Scientist: What is the target, and which part of it matters here?

Colleague: It is a hydrogenase maturation protease from Eubacteriales, possibly just one domain of it. Such enzymes trim the tail of a hydrogenase subunit as it matures.

Target: MDNKQRNPAYEIIILGLGNPLMSDDGIGVFVADELKKMEWPPQLLIIEVGTSVFYYLQEISQARHVIAIDAFQAGGNPGCVYRLDIEDVVDCPEQDAHGISLPGIVKLARSTTGFPEAITIYGVEPEKLDFGEGLTFTAKSAVPKLISLLKDDIQKLISYNQG

The site has two main parts: a loop running from F72 to N77, and the edge strand from C80 to D85. K145 and L149 sit beside the strand on a helix.

Scientist: And the binder?

Colleague: It is an 88-residue minibinder.

Starting design: MVEVLFAEGLSEEEVKELGRKAVEIAEKYPDNYLEMIKGLIRLLSPVFSDEGAIIFVRKEDGDWVELSAKRTKGGKTKQLTLRVKLKQ

Predicted complex (target, then binder):
């Protein structure tokens, strides 16, 4: 860090990903919206991205840590919550839309500014990904657990040492 | 290679079998971290059920992956944390 000439504008950017019109694929946007209703320090930026992650390349390139929230179809039971740490450009699951993936955008951002330094993916195993507004009961039941985990991460990442 | 860091609410036989299968999965996907993660999730998901289950995966120094799964149901906790050695 001492070798960098500039600090990022944000310590954390939280990206709510997915399409709210495709049932549980809207989980990331839903959670990001819930988080924005709370009060946070200025080092945290929360964006309801949806499916157009490329639009936020500049903001992503100005954040030390990316936390992305998305549906993650891994073959587990619907409603399972995953927290994955990713340093290298590792494939996020492609959504059914053939949009630009988050790892691709992070790779481009890093080549521009050197940020972000780390990516954390919070995923929820979807029950339904077909056309439809609103989360299934299964996906919605995961939201309180997901928010609790996100609050813990935000506190750790922004609050260095109070000791 | 696998190390069991913590286990609660599982029998010794269950922990040993899950550890053995986790090694098999890591050896099956030596060059594909994402597919290894998905394999480990499929291994743990039935044991912990989707109700209240949380699965953490993080890469550690020295080519280890820490896998942690936790579920609390009816006041009873089932939890497993293990480290799996990646192949190079």
């Amino acid at each position: 860090m001492d070798n960098k000439q500039r600090n990022p504008a944000y310590e954390i950017i939280i990206l709510g990903l997915g399409n709210p019109l495709m049932s549980d694929d809207g989980i990331g946007v839903f959670v990001a919206d819930e988080l924005k209703k709370m009060e946070w320090p200025p080092q945290l930026l929360i964006i309801e991205v949806g499916t157009s992650v490329f639009y936020y390349l500049q903001e992503i390139s100005q954040a030390r840590h990316v936390i992305a929230i998305d549906a993650f179809q891994a073959g587990g039971n619907p409603g399972c919550v995953y927290r994955l740490d990713i340093e290298d450009v590792v494939d996020c699951p492609e959504q059914d839309a053939h949009g630009i993936s988050l790892p691709g955008i992070v790779k481009l951002a890093r080549s521009t500014t050197g940020f972000p330094e780390a990516i954390t993916i919070y995923g929820v195993e979807p029950e339904k990904l077909d056309f439809g507004e609103g989360l299934t009961f299964t996906a919605k039941s995961a939201v309180p657990k997901l928010i609790s985990l996100l609050k813990d991460d935000i506190q750790k990442l922004i609050s260095y040492n109070q000791g | 290679m696998v190390e069991v860091l913590f286990a609660e609410g599982l029998s010794e036989e269950e922990v040993k079998e899950l550890g053995r299968k986790a090694v098999e999965i890591a050896e099956k996907y030596p060059d594909n971290y994402l597919e290894m993660i998905k394999g480990l999730i499929r291994l743990l998901s039935p044991v912990f059920s989707d109700e209240g289950a949380i699965i953490f995966v993080r890469k550690e120094d020295g080519d280890w992956v820490e896998l942690s799964a936790k579920r609390t149901k009816g006041g009873k906790t089932k939890q497993l944390t293990l480290r799996v050695k990646l192949k190079q």

Its second helix lies over the loop: L34 and K38 on target F72, I41 on A74 and Y82, R42 and S45 on A74 to N77. Its second strand, I54 to R58, pairs with the target's edge strand. Everything here, structures and binding effects alike, is calculated; none of it has been measured.

Scientist: Take D50→F first. D50 is in a binder loop and only grazes target N77.

Colleague: This mutation is predicted to be damaging, so the parent stays as it is. F50 finds no lasting contact on the target. The contacts don't really explain the drop, though a large greasy ring with nothing to pack against is unlikely to help.

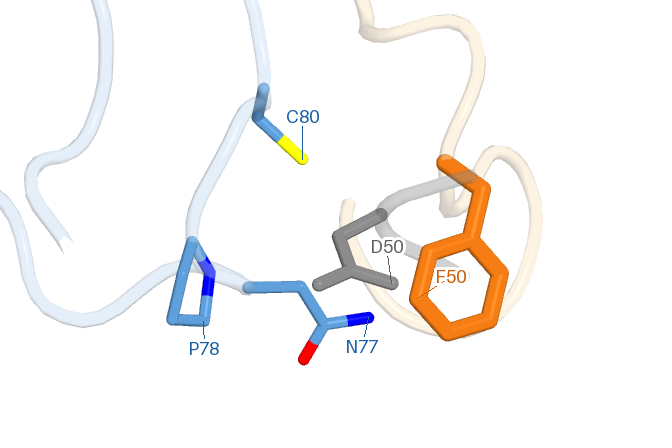
Close-up of D50→F, with the old side chain in gray, the new one in orange and target residues N77, P78 and C80 in blue. Each close-up shows one of several predicted models, with close polar atoms joined by dashes; the text follows the consensus of the predictions, so the two can differ.

Scientist: Next, S45→R with S49→F. S45, on the helix, packs on target G76 and hydrogen-bonds with N77 through both backbone and side chain. S49 has only a slight touch on N77.

Colleague: Together they are predicted to be damaging, and the parent is unchanged. R45 keeps one hydrogen bond to N77 but loses the packing on G76, while F49 gains a backbone hydrogen bond to N77. R58 also lets go of target D85. Probably the small serine suits this tight spot better than a long side chain, but the pair can't be separated.

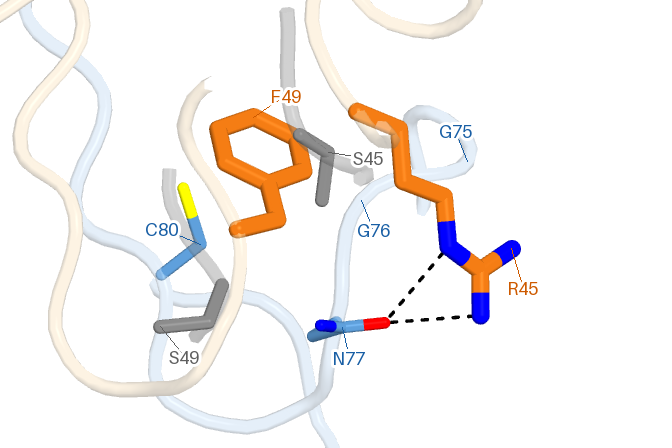
Close-up of S45→R and S49→F, with target residues G75, G76, N77 and C80.

Scientist: Now the strand: F56→H and V57→I. F56 packs on target R83 and L149; V57 pairs with R83 and D85 through its backbone and packs on L84.

Colleague: That variant is predicted to be advantageous, and both mutations join the parent. H56 now hydrogen-bonds with target R83 and D85, and I57 keeps all of V57's contacts. A polar ring plausibly suits those charged neighbours better than a greasy one, though the gain belongs to the pair.

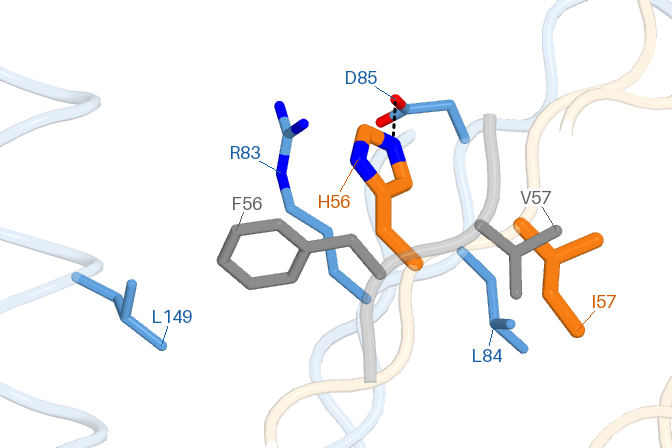
Close-up of F56→H and V57→I, with target residues R83, L84, D85 and L149.

Scientist: On that parent, I55→L and R58→E. I55 packs on target C80 and Y82 and pairs with V81 and R83; R58 packs on D85.

Colleague: The prediction is damaging, so neither is kept. L55 holds the strand pairing but loses C80. E58 sits close to target D85, and two negative charges side by side should repel, which is the likelier problem.

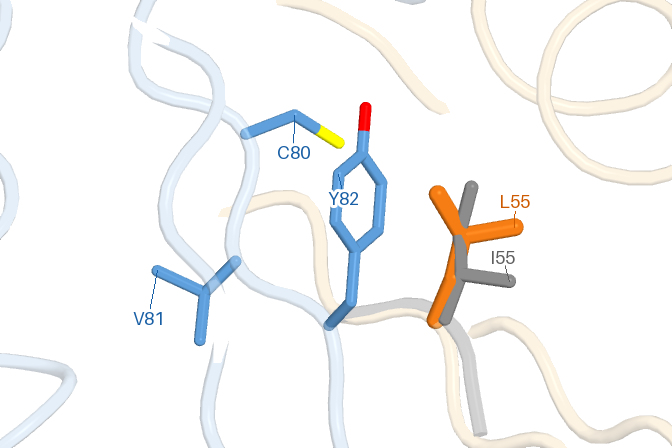
Close-up of I55→L, with target residues C80, V81 and Y82.

Scientist: What does I54→V do? I54 packs on K145 and L149 of the target's helix.

Colleague: Alone, it is predicted to be advantageous, and V54 enters the parent. It still packs on K145 and L149, and adds V81. The slimmer side chain may simply fit better between strand and helix.

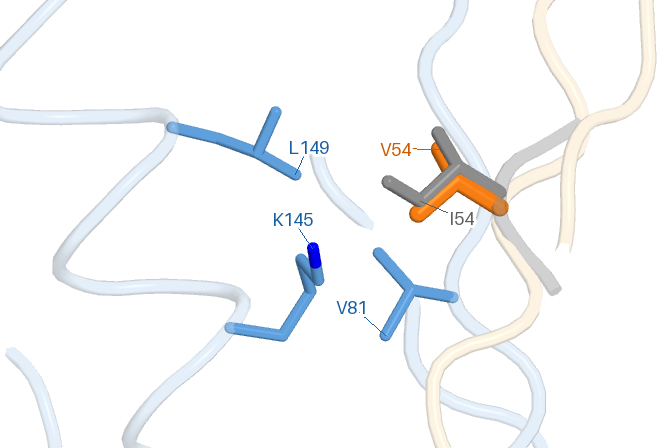
Close-up of I54→V, with target residues V81, K145 and L149.

Scientist: Back on the helix, K38→G and R42→M. K38 packs on target A74; R42 hydrogen-bonds to A74's backbone and packs on G75.

Colleague: This variant is predicted to be severely damaging, and the parent stands. G38 scarcely reaches A74, and M42 packs on G75 without the hydrogen bond. L34 loses F72, and S45 loses its backbone bond to N77. Methionine can't replace arginine's polar contact, but glycine's share of the harm is unknown.

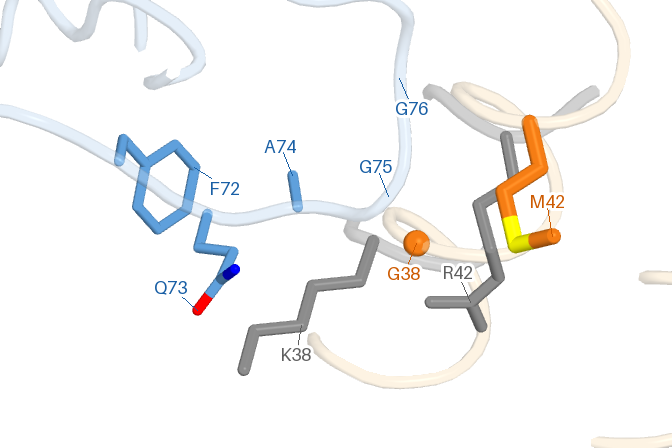
Close-up of K38→G and R42→M, with target residues F72, Q73, A74, G75 and G76.

Scientist: Then R42→L by itself, against the same hydrogen bond to A74 and packing on G75?

Colleague: It too is predicted to be damaging, and R42 stays. L42 still packs on G75, but the hydrogen bond to A74's backbone is gone. As this is a single mutation, the loss of arginine's polar group is a reasonable explanation.

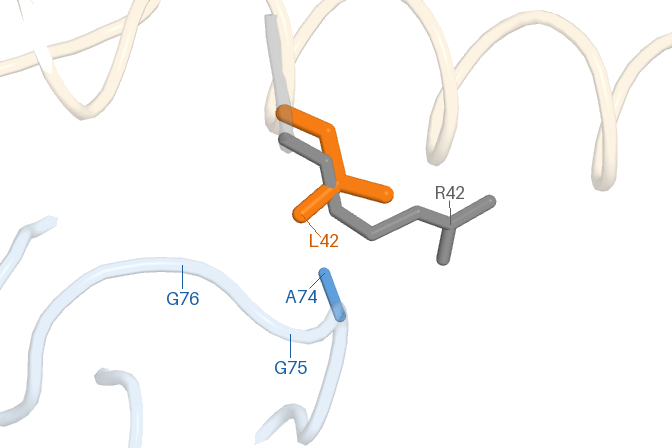
Close-up of R42→L, with target residues A74, G75 and G76.

Scientist: Three at once: G52→I, H56→F and D63→E. G52 barely meets target K145, H56 packs on R83 and D85 and hydrogen-bonds to D85, and D63 has no steady contact.

Colleague: The trio is predicted to be damaging; the parent is unchanged. The whole binder shifts on the target. I52 takes over pairing with V81 and R83, V54 leaves K145, F56 keeps only a backbone bond to D85, and E63 ends up near D91, a like charge. With the pose moved, no single mutation can be blamed.

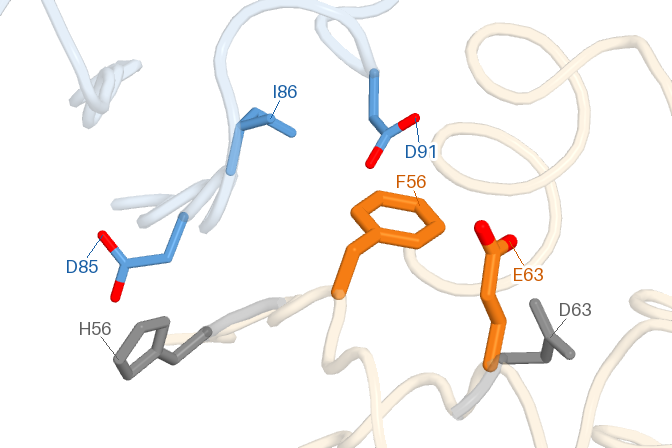
Close-up of H56→F and D63→E, with the old binder laid onto the new pose and target residues D85, I86 and D91.

Scientist: R42→K with V54→D? R42 has the contacts we've discussed, and V54 packs on V81, K145 and L149.

Colleague: Together they are predicted to be severely damaging, so the parent keeps both old residues. D54 forms a salt bridge with target K145 but gives up the packing on V81 and L149. K42 keeps its charge yet loses the bond to A74, and S45 drops two of its bonds to N77. One salt bridge probably doesn't repay a charge placed beside greasy L149.

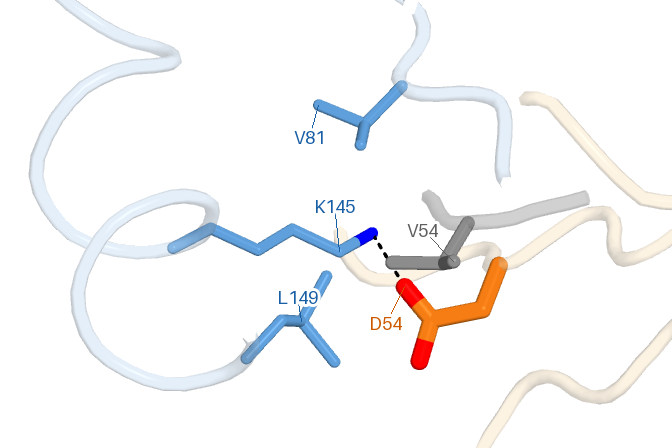
Close-up of V54→D, with target residues V81, K145 and L149.

Scientist: Now the loop before the strand: D50→G, G52→D and A53→E. D50 has no steady contact, G52 barely meets K145, and A53 pairs with V81 through its backbone.

Colleague: This variant is predicted to be advantageous, and all three are carried forward. E53 keeps the pairing with V81, adds a hydrogen bond to target N77 and packs on C80. G50 touches nothing and D52 only brushes K145. The new contacts point to E53, but nothing here isolates it.

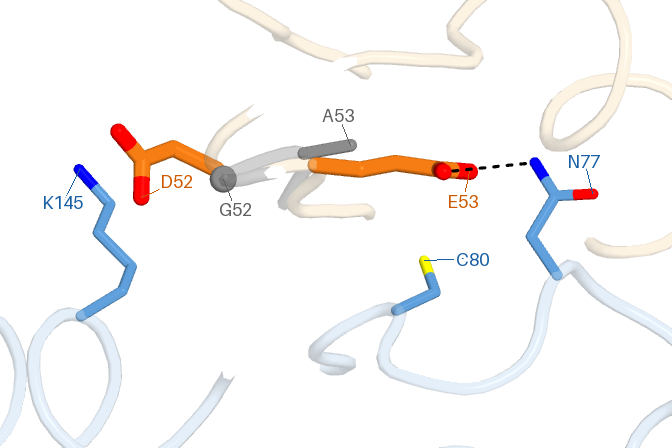
Close-up of G52→D and A53→E, with target residues N77, C80 and K145.

Scientist: L40→W and G74→N, both in the binder and both without steady target contact?

Colleague: The pair is predicted to be advantageous, and both join the parent. Neither W40 nor N74 touches the target, so the contacts don't explain the gain. An effect within the binder itself is possible, but unproven.

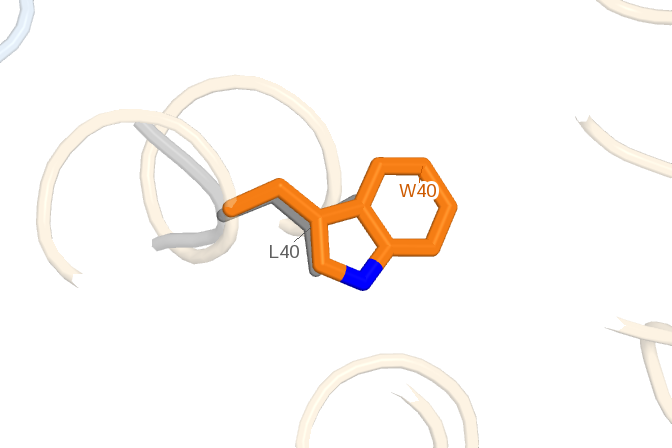
Close-up of L40→W, where no target residue is close enough to be drawn.

Scientist: Then K38→D and R42→H. In this parent, K38 packs on target A74, and R42 packs on G75.

Colleague: Severely damaging, by prediction, and the parent holds. D38 and H42 both make only faint contact with the loop. L34 loses F72, and S45 loses G76 and its backbone bond to N77. The shorter side chains probably don't cover the loop as well.

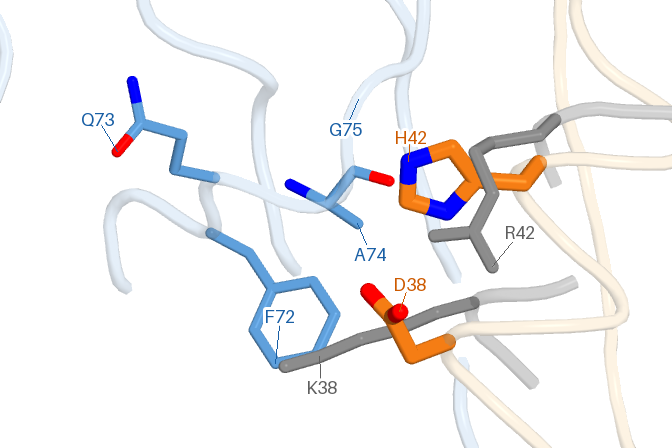
Close-up of K38→D and R42→H, with target residues F72, Q73, A74 and G75.

Scientist: Three strand-side mutations: E53→A, V54→I and I57→V. E53 holds N77, C80 and V81; V54 packs on K145 and L149; I57 pairs with R83 and D85 and packs on L84.

Colleague: As a set they are predicted to be damaging, so none is kept. A53 loses all three of E53's contacts for one backbone bond to K145. I54 packs on V81 and L149 but not K145, while V57 matches I57's contacts. The loss of E53's polar contact is a likely factor, not an isolated one.

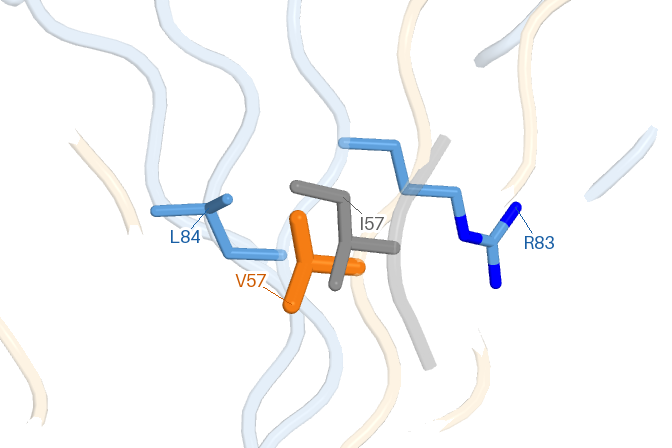
Close-up of I57→V, with target residues R83 and L84.

Scientist: What about I37→Q, I41→L and R58→K? I37 packs on target F72 and L84, I41 on F72, A74 and Y82, and R58 on D85.

Colleague: The combination is predicted to be damaging, and the parent remains. Q37 hardly touches L84 and loses F72. L41 keeps its contacts, and K58 even gains a salt bridge with target E87. A polar side chain in a greasy spot makes Q37 the likeliest weak point.

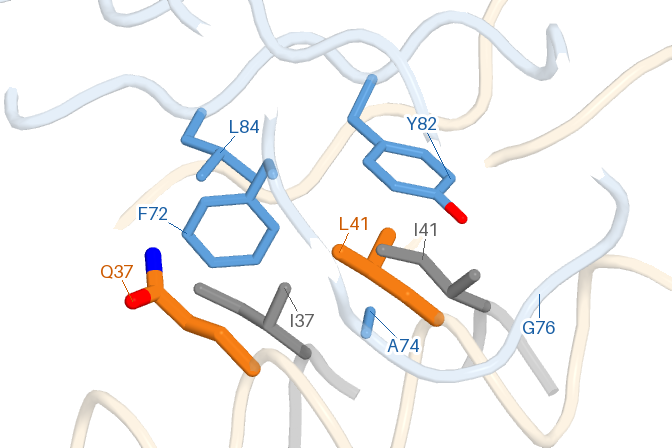
Close-up of I37→Q and I41→L, with target residues F72, A74, G76, Y82 and L84.

Scientist: E53→L and I55→E? E53 still holds N77, C80 and V81, and I55 packs on C80 and Y82 while pairing with V81 and R83.

Colleague: This one is predicted to be severely damaging; the parent stays. L53 barely meets V81, E55 barely meets R83, and the strand pairing at both positions is lost. S45 also loses most of its hold on the loop. A charge in place of greasy I55 probably suits C80 and Y82 poorly, though L53 may contribute.

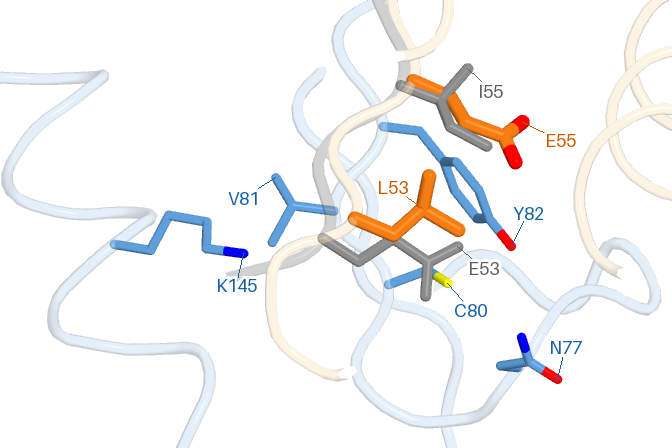
Close-up of E53→L and I55→E, with target residues N77, C80, V81, Y82 and K145.

Scientist: And I41→A with P46→L? I41 packs on F72, A74 and Y82; P46 only skims N77.

Colleague: They are predicted to be damaging together, so the parent is unchanged. A41 reaches only Y82, and L46 skims N77 just as proline does. S45 and E53 each lose a hydrogen bond to N77. Alanine is probably too small to fill the space.

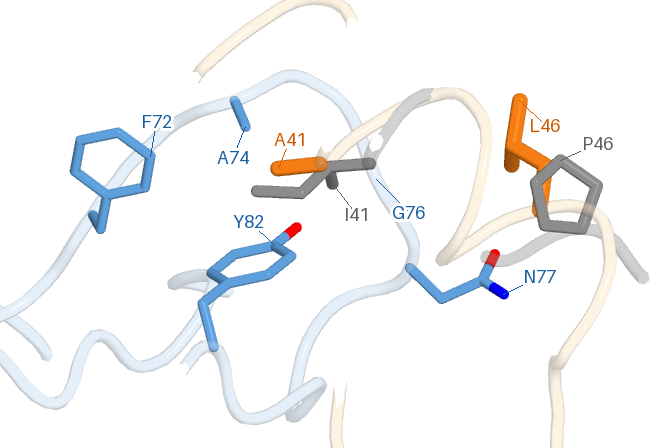
Close-up of I41→A and P46→L, with target residues F72, A74, G76, N77 and Y82.

Scientist: Y33→K with I57→V? Y33 packs on target D91, and I57 has its usual pairing and L84.

Colleague: The pair is predicted to be damaging and isn't adopted. K33 packs on V89 instead of D91, and V57 keeps its contacts and adds I86. Elsewhere, L34 loses P93 and K59 loses its salt bridge with D91. Those losses near D91 and P93 may outweigh the gains, but the two mutations aren't separated.

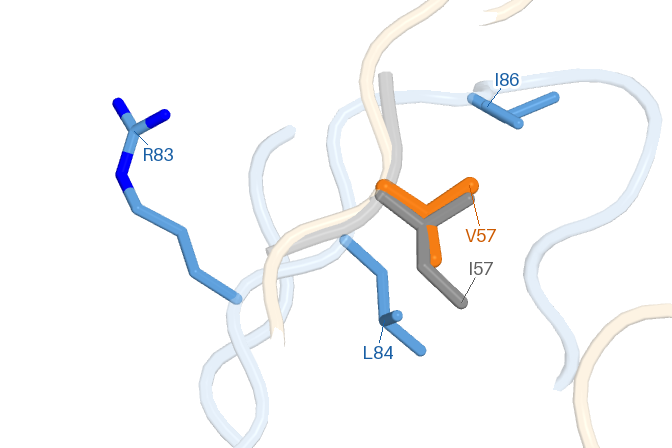
Close-up of I57→V, with target residues R83, L84 and I86.

Scientist: So which design is the overall best?

Colleague: The parent as it now stands, carrying L40→W, D50→G, G52→D, A53→E, I54→V, F56→H, V57→I and G74→N. It is predicted to bind far better than the start.

Best design: MVEVLFAEGLSEEEVKELGRKAVEIAEKYPDNYLEMIKGWIRLLSPVFSGEDEVIHIRKEDGDWVELSAKRTKNGKTKQLTLRVKLKQ

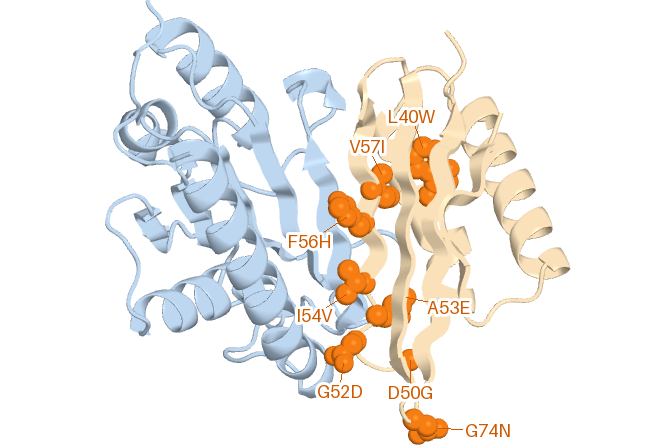
The whole final complex, with the target in pale blue, the binder in pale orange and the side chains that differ from the start as orange spheres.

Scientist: What does this target want from a binder, then?

Colleague: On the helix, the predictions favor arginine at 42, the clearest lesson: leucine alone is damaging there, and methionine, lysine and histidine all sit in damaging variants. They also favor a small serine at 45 for G76 and N77, and greasy side chains at 37 and 41 for F72, Y82 and L84. K38 and Y33 look worth keeping, though they were only changed alongside others.

On the strand, valine at 54 is favored over isoleucine on its own evidence, and a charge there looks risky. Isoleucine at 55, histidine at 56 and isoleucine at 57 fit the results, as does glutamate at 53 reaching N77, but all of these rest on combined mutations. At 58, keep arginine and avoid a negative charge facing D85.

Above all, avoid trading packing or strand pairing for a single new polar contact. Whether the design really binds remains unknown.